Side-chain replacements in a minibinder for a molluscan fatty acid-binding protein

The starting design is a 69-residue, three-helix minibinder modelled against brain-type fatty acid-binding protein 7 from Mollusca. Its first two helices supply most of the interface, largely through aromatic side chains, while the third rests against a target loop.

Target sequence: MTGLDAFVGSWQEQSKEGFDEMASALGLPADKVELYKAAKTAISYGKDGDGWVINVGLVGVPGGREFKFHVGQPYDSADIDGSPMKSLVNVDNGKLVEQHTNQSLGAEMNIERWIEDGQMHVKTSCSGLSMLSKYAKV

Starting design: SKEEEELVERFWDLAFELYQRSGGEPNYIFFYIKYYRKLLKAEKKNVKAIREVVEELERILEKVKKEQQ

In silico complex, binder last:
């Protein structure tokens, strides 16, 4: 399978860059900014037949969400409130390039993921705002 | 008012619990934008409108809890 082998495994978030600026632009109160910054995301990738599966959660918190997809094929899912989401994951020169659309809002989120110096970097962009997270493999 | 302040605080408690149960994936920001916009509009109207937003989040959380357990 193409393009995701370097991402297979489990990753834990080590840092958030640009979070304060994004949160400020979205109007998040200061005490909530600190609360969300302290939370660390856990991501795992695995193969699922001829496709892929990603599991996302918070370190130390049971639950989370699972999404199954094929590279290059749009897929449907739901946001946590049941709102329809449409997503597409592509690979470009070893980088995951993703588009996620919330149809309820008419809004698009772009995510890029790449491996650099043994860490997974995740850049999230929405409405001209972006942040960068770095993950260590566990 | 005191009731409005309590409802807004309840909104944020619910939002954070939903964040935790969502797995913290970056696309959760859409949920925040949608419901935070609703809260801001409700704050300009009246306490009943604020309560309705909080109750909507409570219903969403109950559904999420059932799906996860």
């Amino acid at each position: 399978m193409t393009g995701l082998d370097a991402f297979v495994g489990s990753w834990q978030e080590q840092s958030k860059e640009g979070f304060d600026e994004m949160a400020s632009a979205l109007g998040l109160p200061a005490d909530k900014v600190e609360l969300y910054k302290a939370a660390k995301t856990a991501i795992s990738y695995g193969k699922d037949g001829d496709g892929w599966v990603i599991n996302v959660g918070l370190v130390g918190v049971p639950g989370g969400r699972e999404f199954k997809f094929h590279v290059g094929q749009p897929y449907d899912s739901a946001d946590i409130d049941g709102s329809p989401m449409k997503s597409l994951v592509n690979v470009d020169n070893g980088k995951l390039v993703e588009q996620h659309t919330n149809q309820s809002l008419g809004a698009e989120m772009n995510i890029e993921r790449w491996i650099e110096d043994g860490q997974m970097h995740v850049k999230t962009s929405c409405s001209g705002l972006s942040m960068l997270s770095k993950y260590a493999k566990v | 008012s005191k009731e409005e302040e309590e409802l807004v605080e309840r909104f944020w408690d619910l939002a954070f619990e939903l964040y935790q149960r969502s797995g913290g994936e970056p696309n959760y920001i859409f949920f925040y934008i949608k419901y935070y916009r609703k809260l801001l509009k409700a704050e300009k109207k009246n306490v009943k409108a604020i309560r309705e937003v909080v109750e909507e989040l409570e219903r969403i959380l109950e559904k999420v809890k059932k799906e996860q357990q």

All structures and outcomes here come from computation, not from binding measurements. Each candidate modifies the running best, initially the starting design, and its replacements carry forward only if it improves the prediction. Residues belong to the binder unless marked as the target's.

1. What does A15→I + S22→Y do, given that A15 grazes target Y36 and S22 rests on target I80? Prediction: The pair is predicted to be neutral. Y22 adds contact with target R65, but Y32 loses its hydrogen bond to target Y36, so gains and losses may cancel.

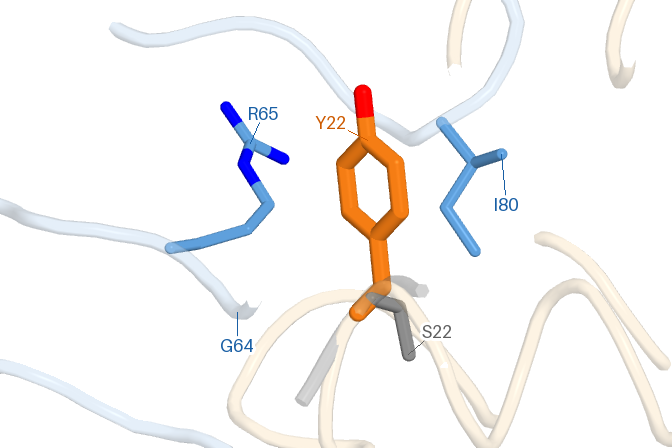
S22→Y beside target G64, R65 and I80, with the old side chain gray, the new one orange and target residues blue. These views use one predicted model apiece and draw its polar contacts as dashes; a bond that most other predictions lack is treated as absent in the text.

2. Y35 hydrogen-bonds to target D81. How does Y35→K fare? Prediction: Predicted affinity is about the same. The pose shifts and K35 lies against target L105 instead, suggesting that the original bond is dispensable or that the rearrangement compensates.

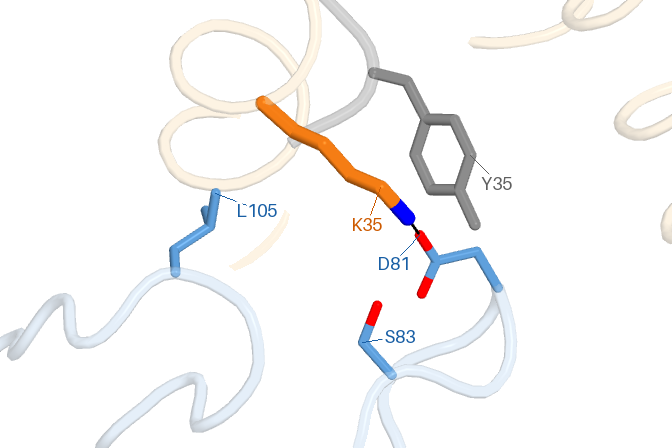
Y35→K near target D81, S83 and L105, with the old binder overlaid on the new pose.

3. F16 touches target L35 and Y36, while K34 forms a salt bridge with target D81 and a hydrogen bond to target S83. What follows from F16→I + K34→H? Prediction: This candidate is a poorer predicted binder. I16 loses target Y36, and the shorter, mostly uncharged histidine loses both polar links. Either replacement could be responsible.

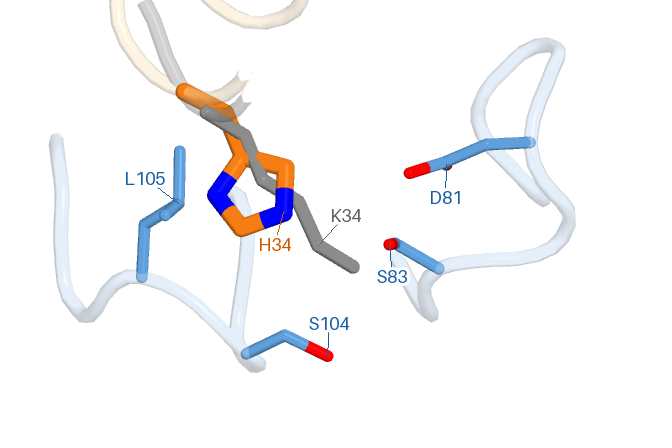
K34→H with target D81, S83, S104 and L105.

4. F31 lies against target I80 and D81. What happens with F31→I? Prediction: The replacement is predicted to be neutral. Isoleucine keeps both contacts and adds target D79, so a branched hydrophobic group seems able to stand in for the ring.

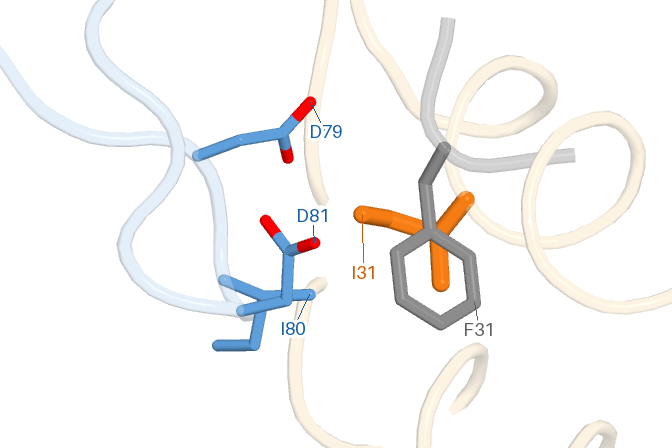
F31→I beside target D79, I80 and D81.

5. P26 contacts target I111, and Q68 skims target G64. How does P26→M + Q68→Y compare? Prediction: Predicted affinity is essentially unchanged. M26 meets target H100 instead, plausibly an even trade, while Y68 scarcely reaches the target.

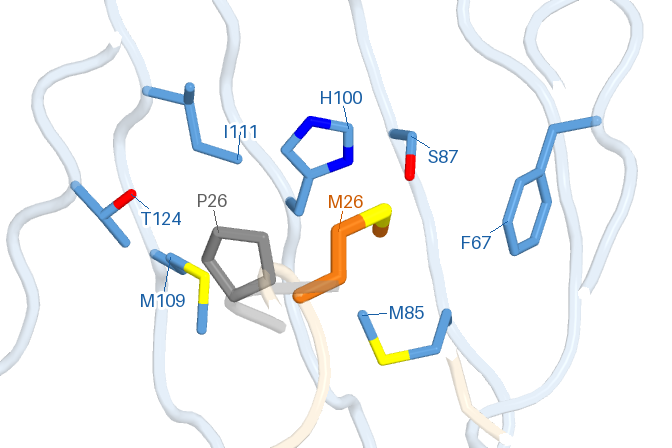
P26→M among target residues including H100, M109 and I111.

6. W12 sits against target L28, P29 and K32, and Y19 against target Y36, A39 and L58. What comes of W12→Y + Y19→F? Prediction: This is a better predicted binder and becomes the running best. Y12 gives up target L28, while F19 keeps its neighbours. Hydrogen bonds rearrange, with Y28 now engaging target Y36 and Y32 the backbone of target L26. Removing a hydroxyl may suit the largely nonpolar patch around position 19, though neither replacement is tested alone.

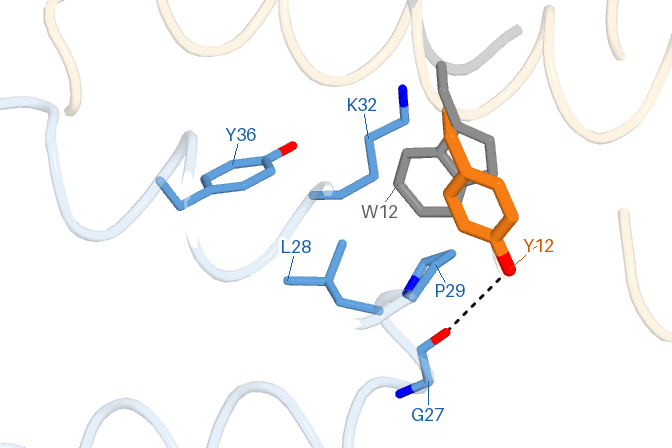
W12→Y near target L28, P29 and K32.

7. E9 forms a salt bridge with target K32 but lies near the like-charged target D31, and F19 touches target Y36, A39 and L58. What about E9→K + F19→L? Prediction: Predicted affinity is lower. K9 has no lasting contact, and L19 retains only target Y36. The lost charge pair, the reduced packing or both may explain it.

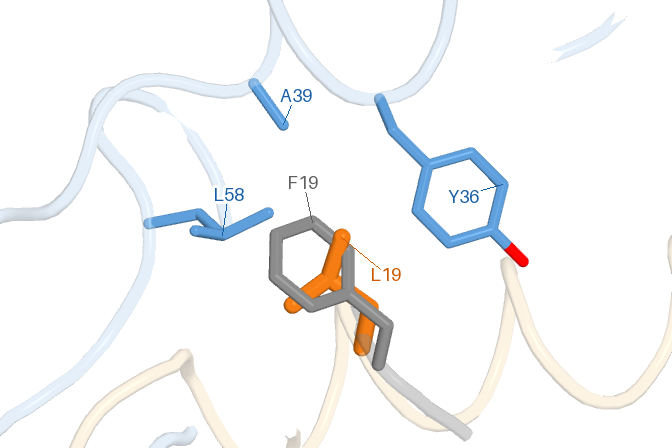
F19→L with target Y36, A39 and L58.

8. The backbones of G23 and F31 hydrogen-bond to target G57 and D79, respectively. What is the effect of G23→Y + F31→N? Prediction: The pair is predicted to be deleterious. Y23 spreads over the target loop around V61, but both bonds disappear and N31 hardly reaches target I80. Glycine's flexibility or hydrophobic bulk at 31 may matter more than the added surface.

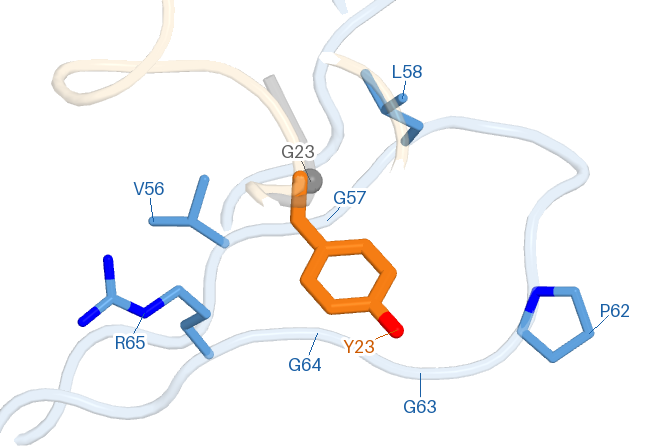
G23→Y beside target G57, G63, G64 and R65.

9. F30 nestles among target residues including M85, L105, M109 and C126, while I60 touches target D81. How does F30→I + I60→R turn out? Prediction: It is a poorer predicted binder. R60 gains a salt bridge with target D81, but I30 reaches only target N102 and M109. An underfilled pocket is a likely cause, although R60 may contribute.

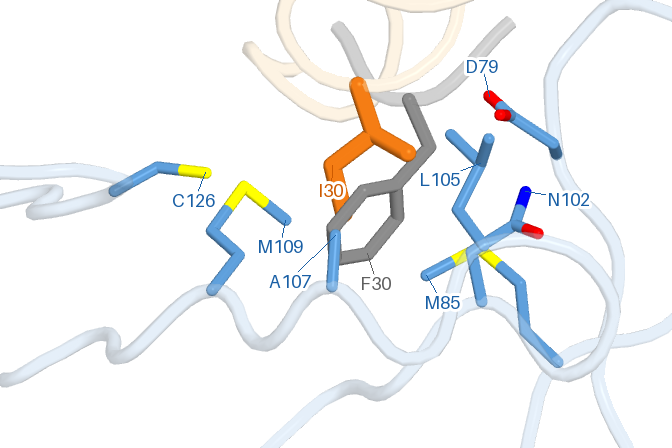
F30→I amid target M85, N102, L105, M109 and C126.

10. F19 contacts target Y36, A39 and L58, and Y32 hydrogen-bonds to the backbone of target L26. What does F19→Y + Y32→F do? Prediction: Predicted affinity is lower. Y19 loses target A39, and F32, lacking a hydroxyl, loses the bond. The target may prefer the hydroxyl at 32, but the two effects cannot be separated.

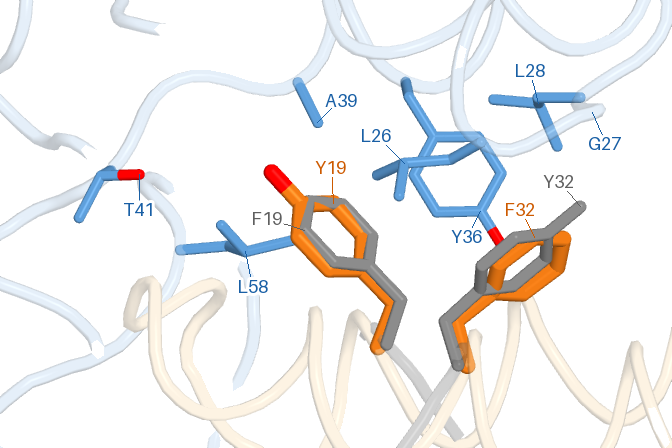
F19→Y + Y32→F with target L26, L28, Y36, A39 and L58.

11. The binder's Y36 rests on target L26 and G27. How does Y36→R fare? Prediction: It is predicted to be beneficial and joins the running best. Arginine keeps both contacts and hydrogen-bonds to the backbone of target L26. A long, flexible donor probably suits the carbonyls at this helix end, though contacts also shift elsewhere.

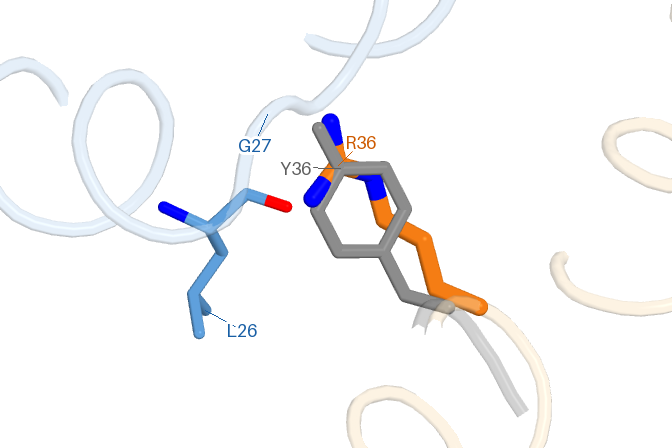
Y36→R beside target L26 and G27.

12. Y32 touches target L26 and L28, bonding to the former's backbone, while Q68 brushes target G63 and G64. What follows from Y32→L + Q68→H? Prediction: Predicted affinity is far lower. H68 contacts target G63, but L32 keeps only target L28. Together with candidate 10, this suggests that tyrosine's ring and hydroxyl both help, although each candidate carries a second replacement.

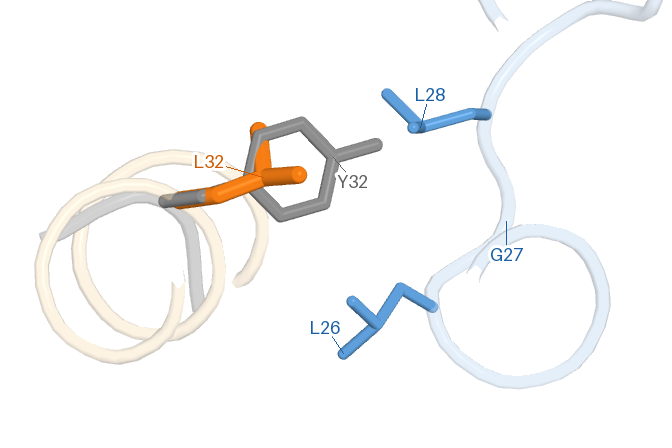
Y32→L near target L26, G27 and L28.

13. F16 leans on target L35 and Y36, whereas I29 only grazes target M22 and C126. What happens with F16→A + I29→R? Prediction: The result is a poorer predicted binder. R29 gains packing and a hydrogen bond to target T124, while A16 nearly loses contact. Removing the ring, or placing a charge among nonpolar residues, may outweigh the gains.

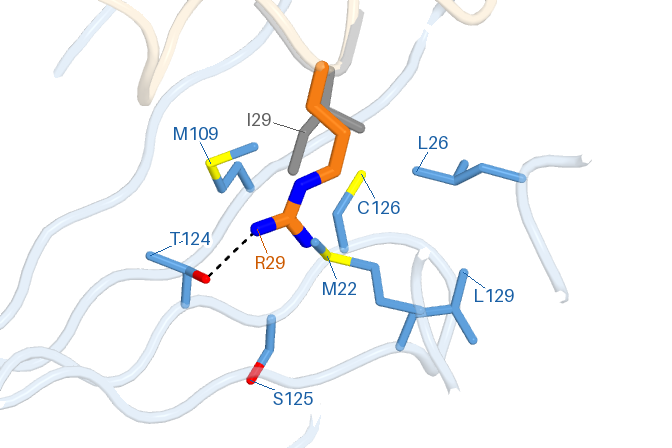
I29→R with target M22, L26, M109 and T124.

14. R21 shares a backbone hydrogen bond with target G64, and I33 touches target L26. How does R21→V + I33→K compare? Prediction: The pair is predicted to be neutral. Both interactions persist, perhaps because neither needs a particular side chain. A new hydrogen bond from K33 to target S127 brings no evident advantage.

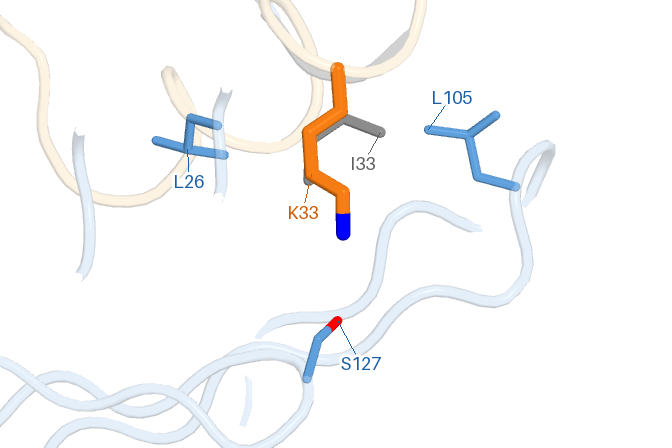
I33→K beside target L26, L105 and S127.

15. With I29 only brushing target M22 and C126, what does I29→T do? Prediction: Predicted affinity stays about level. T29 meets target M109, and this loosely packed position seems to tolerate a smaller, polar group.

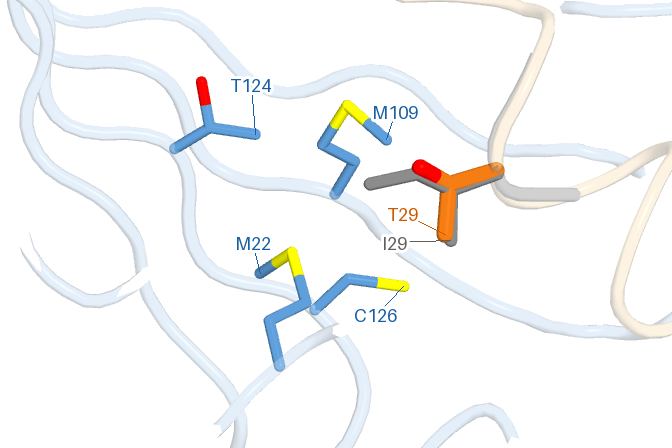
I29→T among target M22, M109, T124 and C126.

16. Q20 lies on target L58. What is the effect of Q20→V? Prediction: Predicted affinity is higher, and this candidate becomes the running best. Valine keeps the contact and probably matches leucine better than a polar amide does. Elsewhere, E25 switches its salt bridge from target R113 to target R65, which may also contribute.

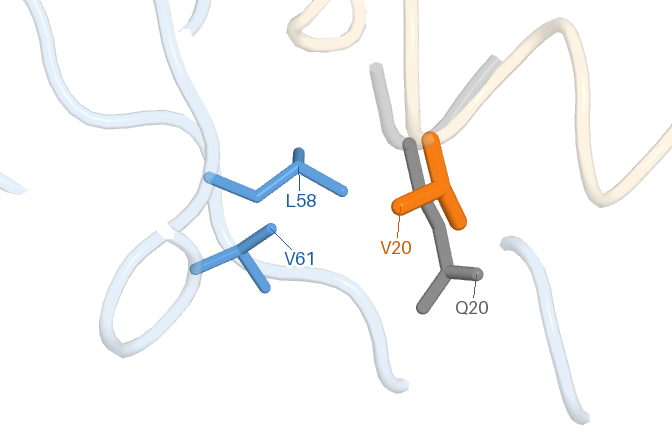
Q20→V near target L58 and V61.

17. R21 now skims target I80. E25 touches target V56 and F67 and pairs with target R65, but sits near the like-charged target D79. What comes of R21→Y + E25→F? Prediction: The pair is predicted to be beneficial and is carried forward. Y21 stays peripheral, while F25 settles against target F19 and Y36, its backbone hydrogen-bonding to target T41. Aromatic packing and relief of charge repulsion are plausible reasons, though neither replacement is isolated.

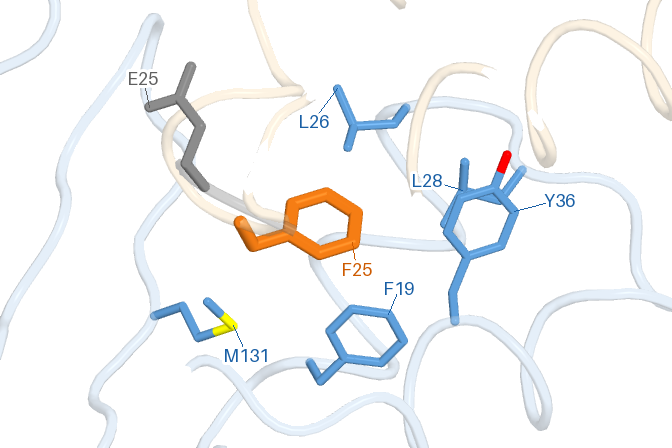
E25→F with target F19, L26, Y36 and M131, the old binder overlaid on the new pose.

Candidate 17 is the overall best and a far better predicted binder than the start. It carries W12→Y + Y19→F + Q20→V + R21→Y + E25→F + Y36→R, and its interface is modelled with confidence.

Final design: SKEEEELVERFYDLAFELFVYSGGFPNYIFFYIKYRRKLLKAEKKNVKAIREVVEELERILEKVKKEQQ

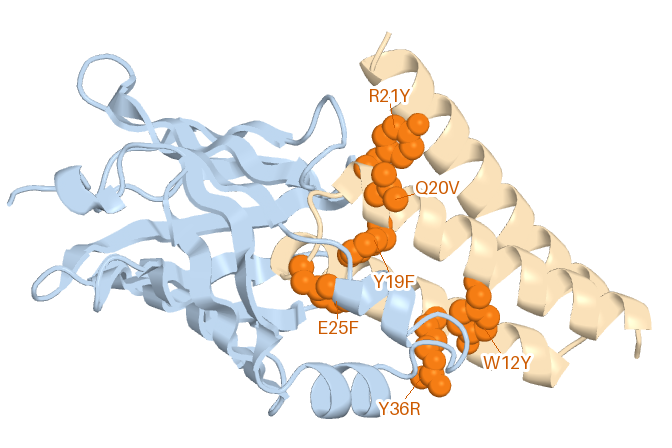
The final complex, with the target pale blue, the binder pale orange and side chains that differ from the start as orange spheres.

The predictions favor a hydrophobic, largely aromatic interface: F16, F19 and F25 around target Y36, V20 against target L58 and V61, and F30 in the pocket lined by target M85, L105 and M109. Position 31 accepts phenylalanine or isoleucine against target I80. Polar groups appear useful where they have partners, with Y28 bonding to target Y36, Y32 and R36 to the target backbone around L26 and G27, and K34 pairing with target D81.

The predictions disfavor candidates that shrink the rings at 16, 19, 30 or 32, remove the hydroxyl at 32, lose the salt bridges at 9 or 34, or combine a bulky residue at 23 with a polar one at 31. Those cautions all come from paired replacements, so the clearest single-position preferences are valine over glutamine at 20 and arginine over tyrosine at 36.